# Substitutions in a minibinder against a PCRF domain-containing protein

The target is a PCRF domain-containing protein from a Chloroflexota bacterium, and its sequence here may represent just one domain. The binding site is largely helical, with hydrophobic and aromatic side chains lying among many charged ones, most of them acidic.

Target sequence: MSGQDDLEAVKRYRELVLAYEALDEEIDEYIKARGGGSAAEGVDEMSPDEIVHYRDLSRRRDDLLNEMRILEQELHLNEDDDSASADG

Starting 91-residue binder: SEKDKRLIEVLKTIVEEAEGSEMADNPYVQEIILNAELAITLLRKIAAGDESHRERREHFVRTPIKIIMKLLRKMGFDDLLEELEKVFYSN

Computed backbone of the complex, before any changes:
């Protein structure tokens, strides 16, 4: 693993955060359009086809999060969250 | 929050100094700038924000800031690194 690999991972991570935020907003707007202004209420009014679409958007969002987690490990960023984990 | 406001100020300083540096065209310095701008955006969304997204955005903001610290250390920007660490790890 080299410094150039770190740079590409850093760029990819930033792009994933931006994509996640955009998709998260898309999901909120999709649900809100069906619930009259509230994302939480819109789920109750969805047709089966709309539920399938919603689940597809959510799966894509989860895929982005999984890739972000992989990059966080590659960049050793979780080590700060484990700073007290020096077992003692 | 007061910590979030302090973070935004330090991140803005980082952007200004990185853009004005002789190494502004360096790809690592450009990533410092871009991640600082992302972190500022996320912090502003948290301040304006919908409680339903708040915990996730607070997690996401940590990663660009940690990336900035790694890049500042790599580039030898020790004063900026120290300033960011002081605020980020403050209670």
């Amino acid at each position: 693993m080299s410094g150039q690999d770190d740079l590409e991972a850093v760029k990819r991570y930033r792009e994933l955060v931006l994509a996640y935020e955009a998709l998260d907003e898309e999901i909120d707007e999709y649900i809100k359009a069906r619930g009259g202004g509230s994302a939480a209420e819109g789920v109750d009014e969805m047709s089966p086809d709309e539920i399938v679409h919603y689940r597809d958007l959510s799966r894509r969002r989860d895929d982005l999060l999984n890739e972000m987690r992989i990059l966080e490990q590659e960049l050793h960023l979780n080590e700060d969250d484990d700073s007290a984990s020096a077992d003692g | 929050s007061e910590k979030d406001k302090r973070l935004i100020e330090v991140l803005k300083t980082i952007v200004e100094e990185a853009e004005g540096s002789e190494m502004a065209d360096n790809p690592y310095v450009q990533e410092i700038i871009l991640n600082a701008e992302l972190a500022i955006t996320l912090l502003r969304k948290i301040a304006a924000g919908d409680e339903s997204h708040r915990e996730r955005r607070e997690h996401f903001v940590r990663t660009p800031i940690k990336i900035i610290m790694k890049l500042l250390r790599k580039m030898g920007f020790d004063d900026l690194l120290e300033e960011l660490e002081k605020v980020f790890y403050s209670n």

All structures and effects on binding described here come from computational prediction, not from measurement. The binder meets the target mainly through its second and third helices. Every substitution is in the binder, and each variant is built on the running best and compared with it.

## Leu38 to Thr and Lys45 to Trp

This variant is predicted to bind the target far less avidly than the running best. In helix 2, Leu38 rests against target Arg14 and Val17, whereas Thr meets Arg14 and Leu18. Lys45 forms salt bridges with target Glu21 and Glu25, but Trp merely lies against Glu21. Losing a positive charge beside these acids is a plausible cause. Neither substitution is kept.

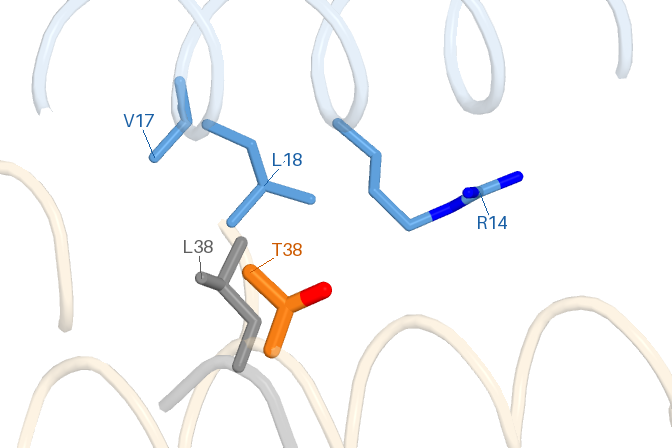
Leu38 to Thr beside target Arg14, Val17 and Leu18, with the old side chain gray, the new one orange and target residues blue. Here and below, any dashes link polar atoms that lie close in one sampled model; the text counts only contacts that most of the models share.

## Thr63 to Ser and Lys70 to Met

Together, these helix 3 substitutions improve predicted affinity. Ser63 retains the hydrogen bond and packing that Thr makes with target Tyr13. Met70 gives up a hydrogen bond to the backbone of target Leu75 and only grazes that residue and Val10, while binder Lys66 gains a salt bridge to target Asp80. An uncharged side chain may suit the hydrophobic surroundings of position 70. Both substitutions are carried forward.

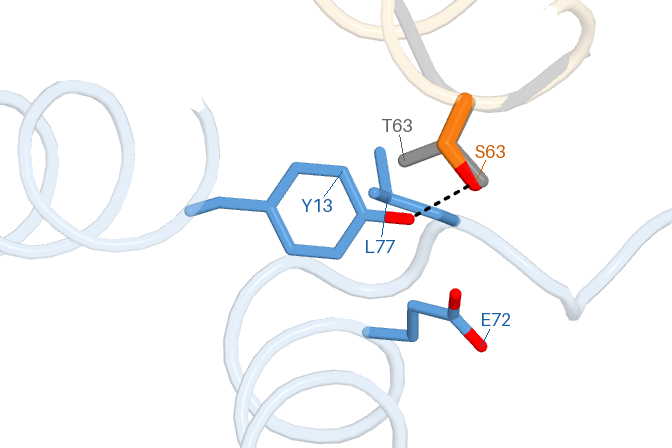
Thr63 to Ser, with target Tyr13, Glu72 and Leu77.

## Lys45 to Ser and Lys66 to Tyr

Modelled affinity decreases with this pair. Ser45 is too short and lacks the charge to pair with target Glu21 and Glu25. Tyr66, in helix 3, still lies against target Leu77 but loses the lysine's hydrogen bond to that residue's backbone and its salt bridge to Asp80. Either loss of charge could be responsible, and both lysines stay.

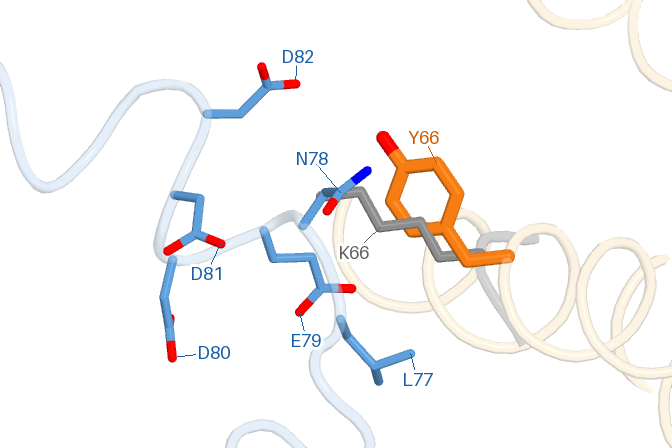
Lys66 to Tyr beside the target segment from Leu77 to Asp82.

## His59 to Asn and Ser63 to Leu

Much weaker binding is computed for this variant. In helix 3, Asn59 loses the histidine's glancing contact with target Glu72. Leu63 reaches target Tyr13, Glu72 and Leu77 but cannot hydrogen-bond to Tyr13 as Ser does. Position 63 probably needs a small hydroxyl-bearing residue, although the pair does not isolate that effect. The variant is discarded.

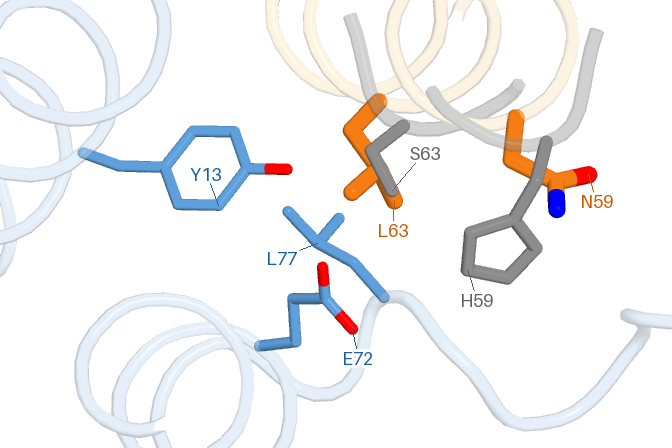
Ser63 to Leu and His59 to Asn, with target Tyr13, Glu72 and Leu77.

## Glu2 to Arg, His53 to Lys and Lys74 to Val

This variant is predicted to bind more avidly than the running best. In helix 3, His53 hydrogen-bonds to target Asp24 and Asp28, and Lys turns these links into salt bridges. A full positive charge there may outweigh the lost bridges from binder Lys74 to target Asp6 and from binder Lys45 to target Glu25. Neither Arg2, in helix 1, nor Val74 makes lasting contact with the target. All three substitutions are carried forward.

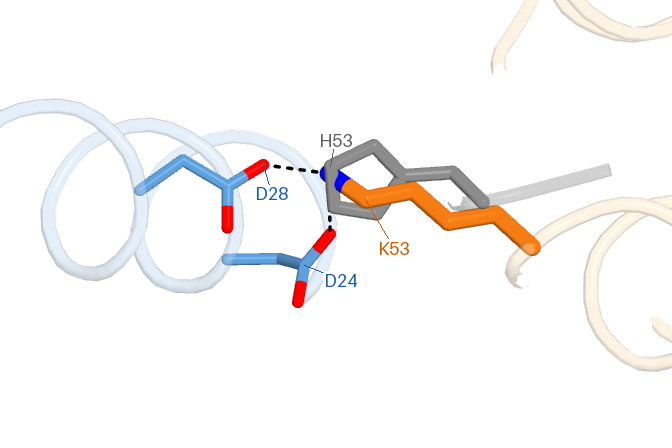
His53 to Lys beside target Asp24 and Asp28.

## Ser52 to Gly and Glu82 to Asp

These substitutions leave predicted affinity essentially as it is. Position 52 in helix 3 and position 82 in helix 4 have no persistent contact with the target before or after, which fits the lack of effect. The running best is unchanged.

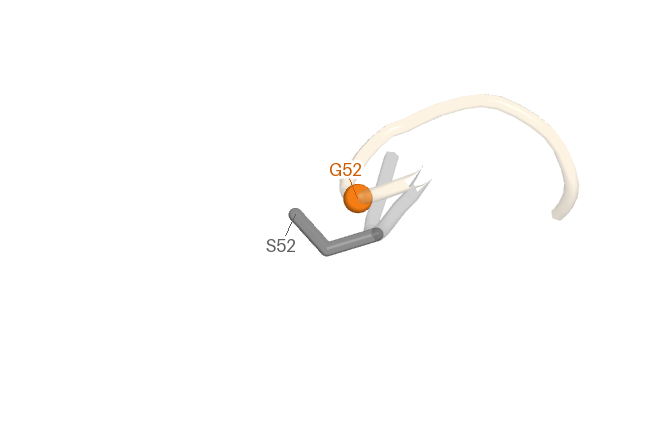
Ser52 to Gly, with no target residue near enough to be drawn.

## Glu31 to Tyr and Arg62 to Ala

Relative to the running best, predicted affinity decreases. In helix 2, Glu31 lies against target Leu7, Val10 and Lys11 and pairs with Arg14, while Tyr keeps only Leu7 and Lys11. Ala62 removes a helix 3 salt bridge to target Asp81, and binder Tyr28 loses its hydrogen bond to the backbone of target Gly3. A new hydrogen bond from binder His59 to target Glu72 apparently does not compensate. Neither substitution is kept.

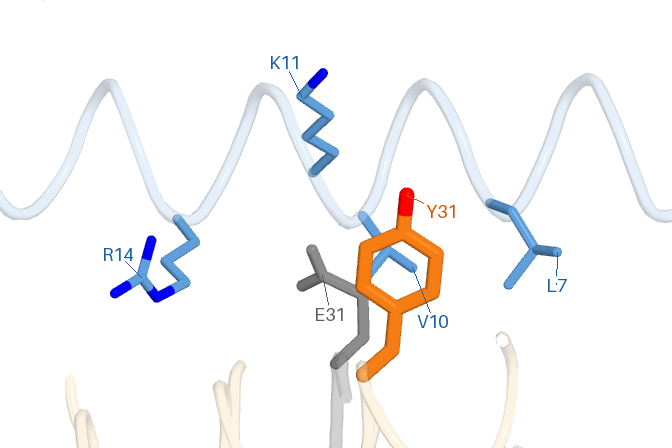
Glu31 to Tyr, with target Leu7, Val10, Lys11 and Arg14.

## Leu38 to Phe and Leu42 to Ala

Weaker binding is computed for this helix 2 pair. Phe38 meets the same target residues as Leu: Arg14, Val17 and Leu18. Ala42 loses the leucine's contact with target Glu21, and binder Lys45, Arg56 and Arg57 also lose interactions with that glutamate, although binder Phe60 moves against it. Disruption around Glu21 may explain the decline. Both leucines stay.

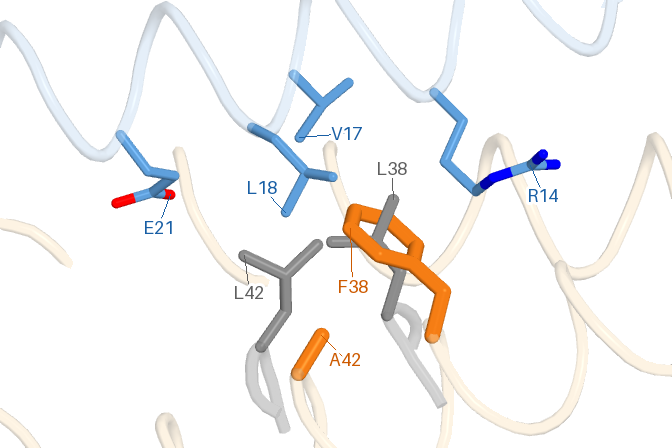
Leu38 to Phe and Leu42 to Ala, with target Arg14, Val17, Leu18 and Glu21.

## Met23 to Glu and Pro64 to His

This variant is expected to bind more avidly than the running best. Loop position 23 stays clear of the target with either residue. Pro64 only brushes target Tyr13, whereas His lies against Tyr13, Arg14 and Val17. Filling this space probably helps, as may removing a proline from helix 3. Binder Arg57 gains a salt bridge to target Glu25 and binder His59 a hydrogen bond to Glu72, while binder Arg56 loses its bridges to Glu21 and Asp24. Both substitutions are carried forward.

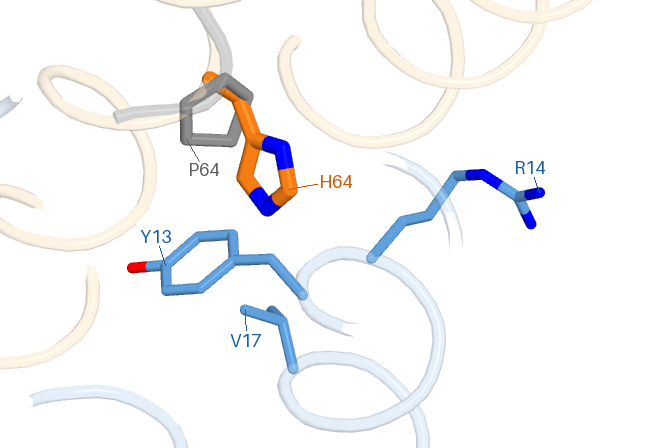
Pro64 to His beside target Tyr13, Arg14 and Val17.

## Leu38 to Ala and Tyr89 to Phe

This pair leaves predicted affinity about where it was. Ala38 gives up contact with target Val17 and Leu18, and Phe89, in helix 4, lacks the hydroxyl that bonds to target Asp80. Both interactions appear dispensable in this background, which points toward Trp45 as the more damaging substitution in the first variant. The running best stands.

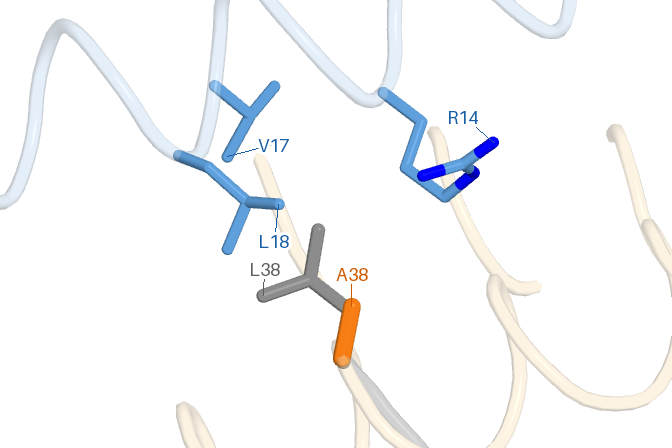
Leu38 to Ala, with target Arg14, Val17 and Leu18.

## Pro27 to Ala, Glu31 to Gln and His64 to Phe

Modelled affinity is maintained. Ala27, like Pro, only skims target Leu7 from helix 2. Gln31 preserves contact with target Leu7, Val10 and Lys11 but loses the salt bridge to Arg14. Phe64 covers the same target residues as His, suggesting that a ring's shape matters more there than its polarity. None of the three is adopted.

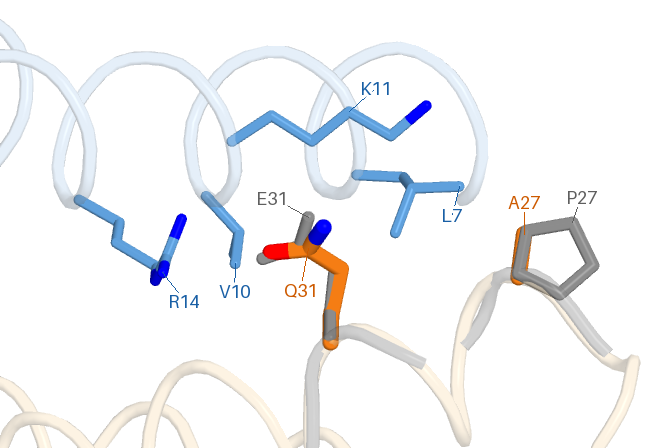
Glu31 to Gln and Pro27 to Ala, with target Leu7, Val10, Lys11 and Arg14.

## Glu31 to Tyr, Leu34 to Glu and Leu71 to Ile

Computed binding is essentially unaltered. Tyr31 again loses target Val10 and the salt bridge to Arg14. Glu34, in helix 2, lies against that arginine as Leu does, and Ile71, in helix 3, drops a marginal contact with target Val10. Tolerance of Tyr31 here hints that Ala62 caused the earlier decline, although the backgrounds differ. These substitutions are not kept.

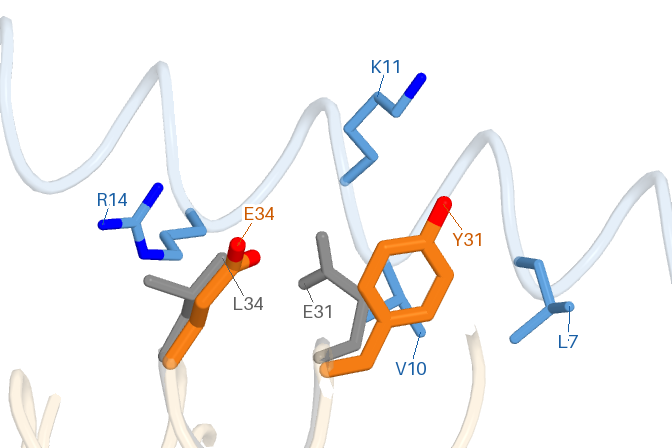
Glu31 to Tyr and Leu34 to Glu, with target Leu7, Val10, Lys11 and Arg14.

## Tyr28 to Asp, Lys45 to Arg and Ile67 to Val

This variant is predicted to bind about as well as the running best. Asp28 abandons the tyrosine's hydrogen bonds to the backbone of target Gly3 and Gln4 and scarcely reaches Leu7. Val67, in helix 3, keeps target Val10 and Leu77 but loses Tyr13. Arg45 pairs with target Glu21, though not Glu25, and retaining this charge may be why it is tolerated. The running best stands.

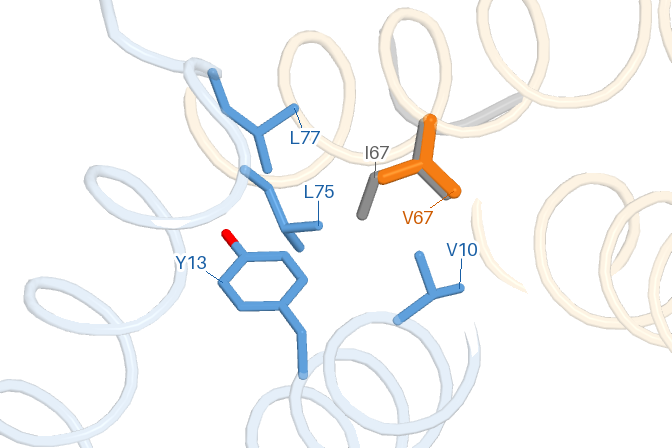
Ile67 to Val, with target Val10, Tyr13, Leu75 and Leu77.

## Arg56 to Met and Phe60 to His

These helix 3 substitutions leave predicted affinity much as it is. Met56 preserves contact with target Tyr20 and Leu65 while removing a positive charge near target Arg69. His60, like Phe, lies against target Val17, Tyr20 and Met68. Similar shapes seem to serve equally well on this patch, and relieving the possible repulsion brings no evident gain. Neither is adopted.

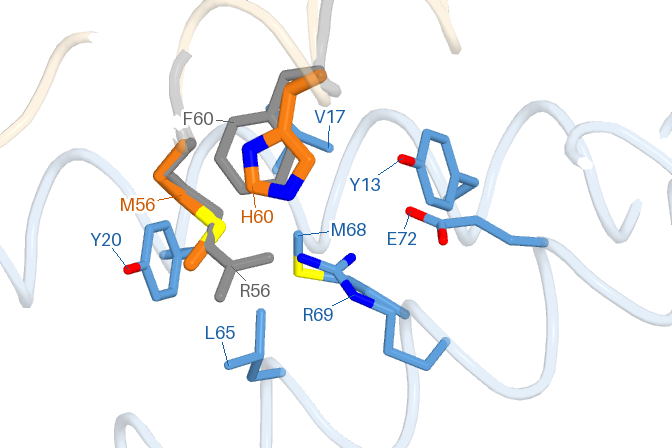
Phe60 to His and Arg56 to Met, with target residues including Val17, Tyr20, Leu65, Met68 and Arg69.

## Leu38 to Ile and Ser63 to Thr

Predicted affinity is maintained. Ile38 exchanges target Val17 for Arg14 and keeps Leu18. Thr63 preserves the hydrogen bond to target Tyr13 and also reaches Glu72 and Leu77. Since restoring Thr has no apparent cost, Met70 may account for the earlier gain, though neither variant isolates it. The running best is unchanged.

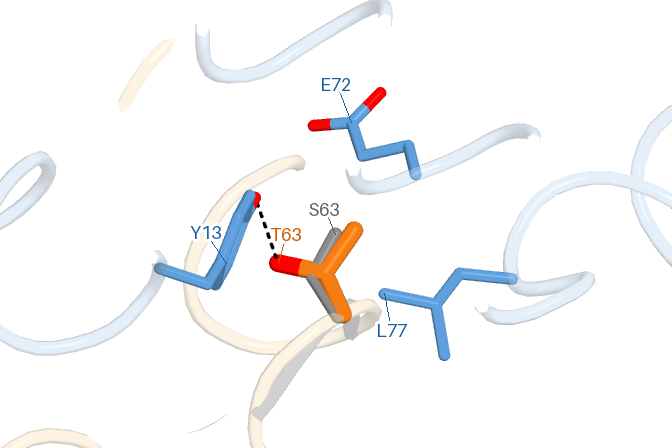
Ser63 to Thr, with target Tyr13, Glu72 and Leu77.

## His59 to Lys and Leu71 to Met

Computed binding is about the same. Lys59 replaces the histidine's hydrogen bond to target Glu72 with a salt bridge and adds a hydrogen bond to Asn78. Met71, like Leu, just grazes target Val10. The contacts do not explain why the added interactions yield no advantage. Neither substitution is kept.

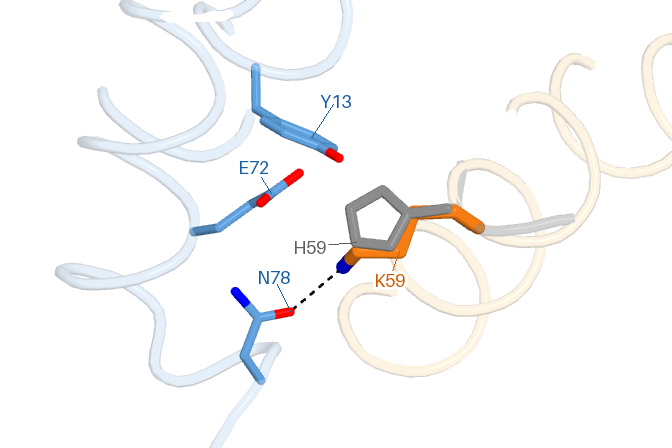
His59 to Lys, with target Tyr13, Glu72 and Asn78.

## The final design

The best design overall is the variant that introduces Glu23 and His64, and it also carries Arg2, Lys53, Ser63, Met70 and Val74. It is predicted to bind far better than the starting design, with a confidently modelled interface.

Final sequence: SRKDKRLIEVLKTIVEEAEGSEEADNPYVQEIILNAELAITLLRKIAAGDESKRERREHFVRSHIKIIMMLLRVMGFDDLLEELEKVFYSN

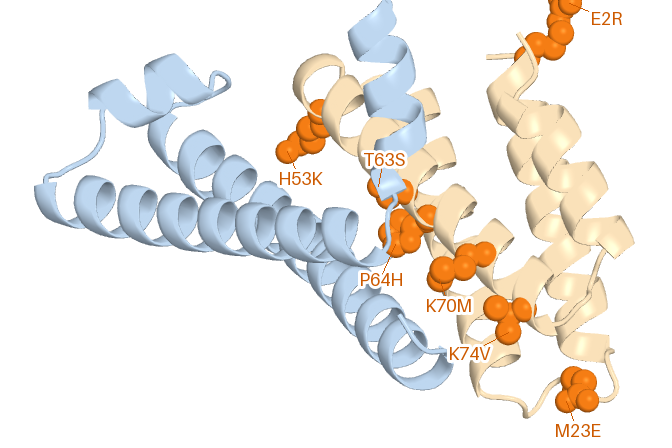
The final complex, with the target pale blue, the binder pale orange and side chains that differ from the start as orange spheres.

## What this target wants from a binder

Because the substitutions come in groups, individual preferences remain inferences. The predictions favor positive charge facing the target's acids: Lys or Arg at binder position 45 and Arg57 for Glu21 and Glu25, Lys53 for Asp24 and Asp28, and Lys66 near Asp80 and Asp81. Arg62 may also be worth keeping, although it makes no stable contact in the final model.

Along binder helix 3, they favor Phe or His at 60 and 64, against target Tyr13, Val17, Tyr20 and Met68. Position 63 suits Ser or Thr, which hydrogen-bond to target Tyr13, while Ile or Val at 67 and Met at 70 suit the hydrophobic surface around target Val10. Binder positions 28, 31, 34 and 89 appear more forgiving, and 38 accepts Ala or Ile.

The changes to avoid are those that accompany weaker predicted binding, chiefly removing the charge at binder position 45 or 66, shortening Leu42 beside target Glu21, and replacing the hydroxyl-bearing residue at 63 with a bulky hydrophobic one.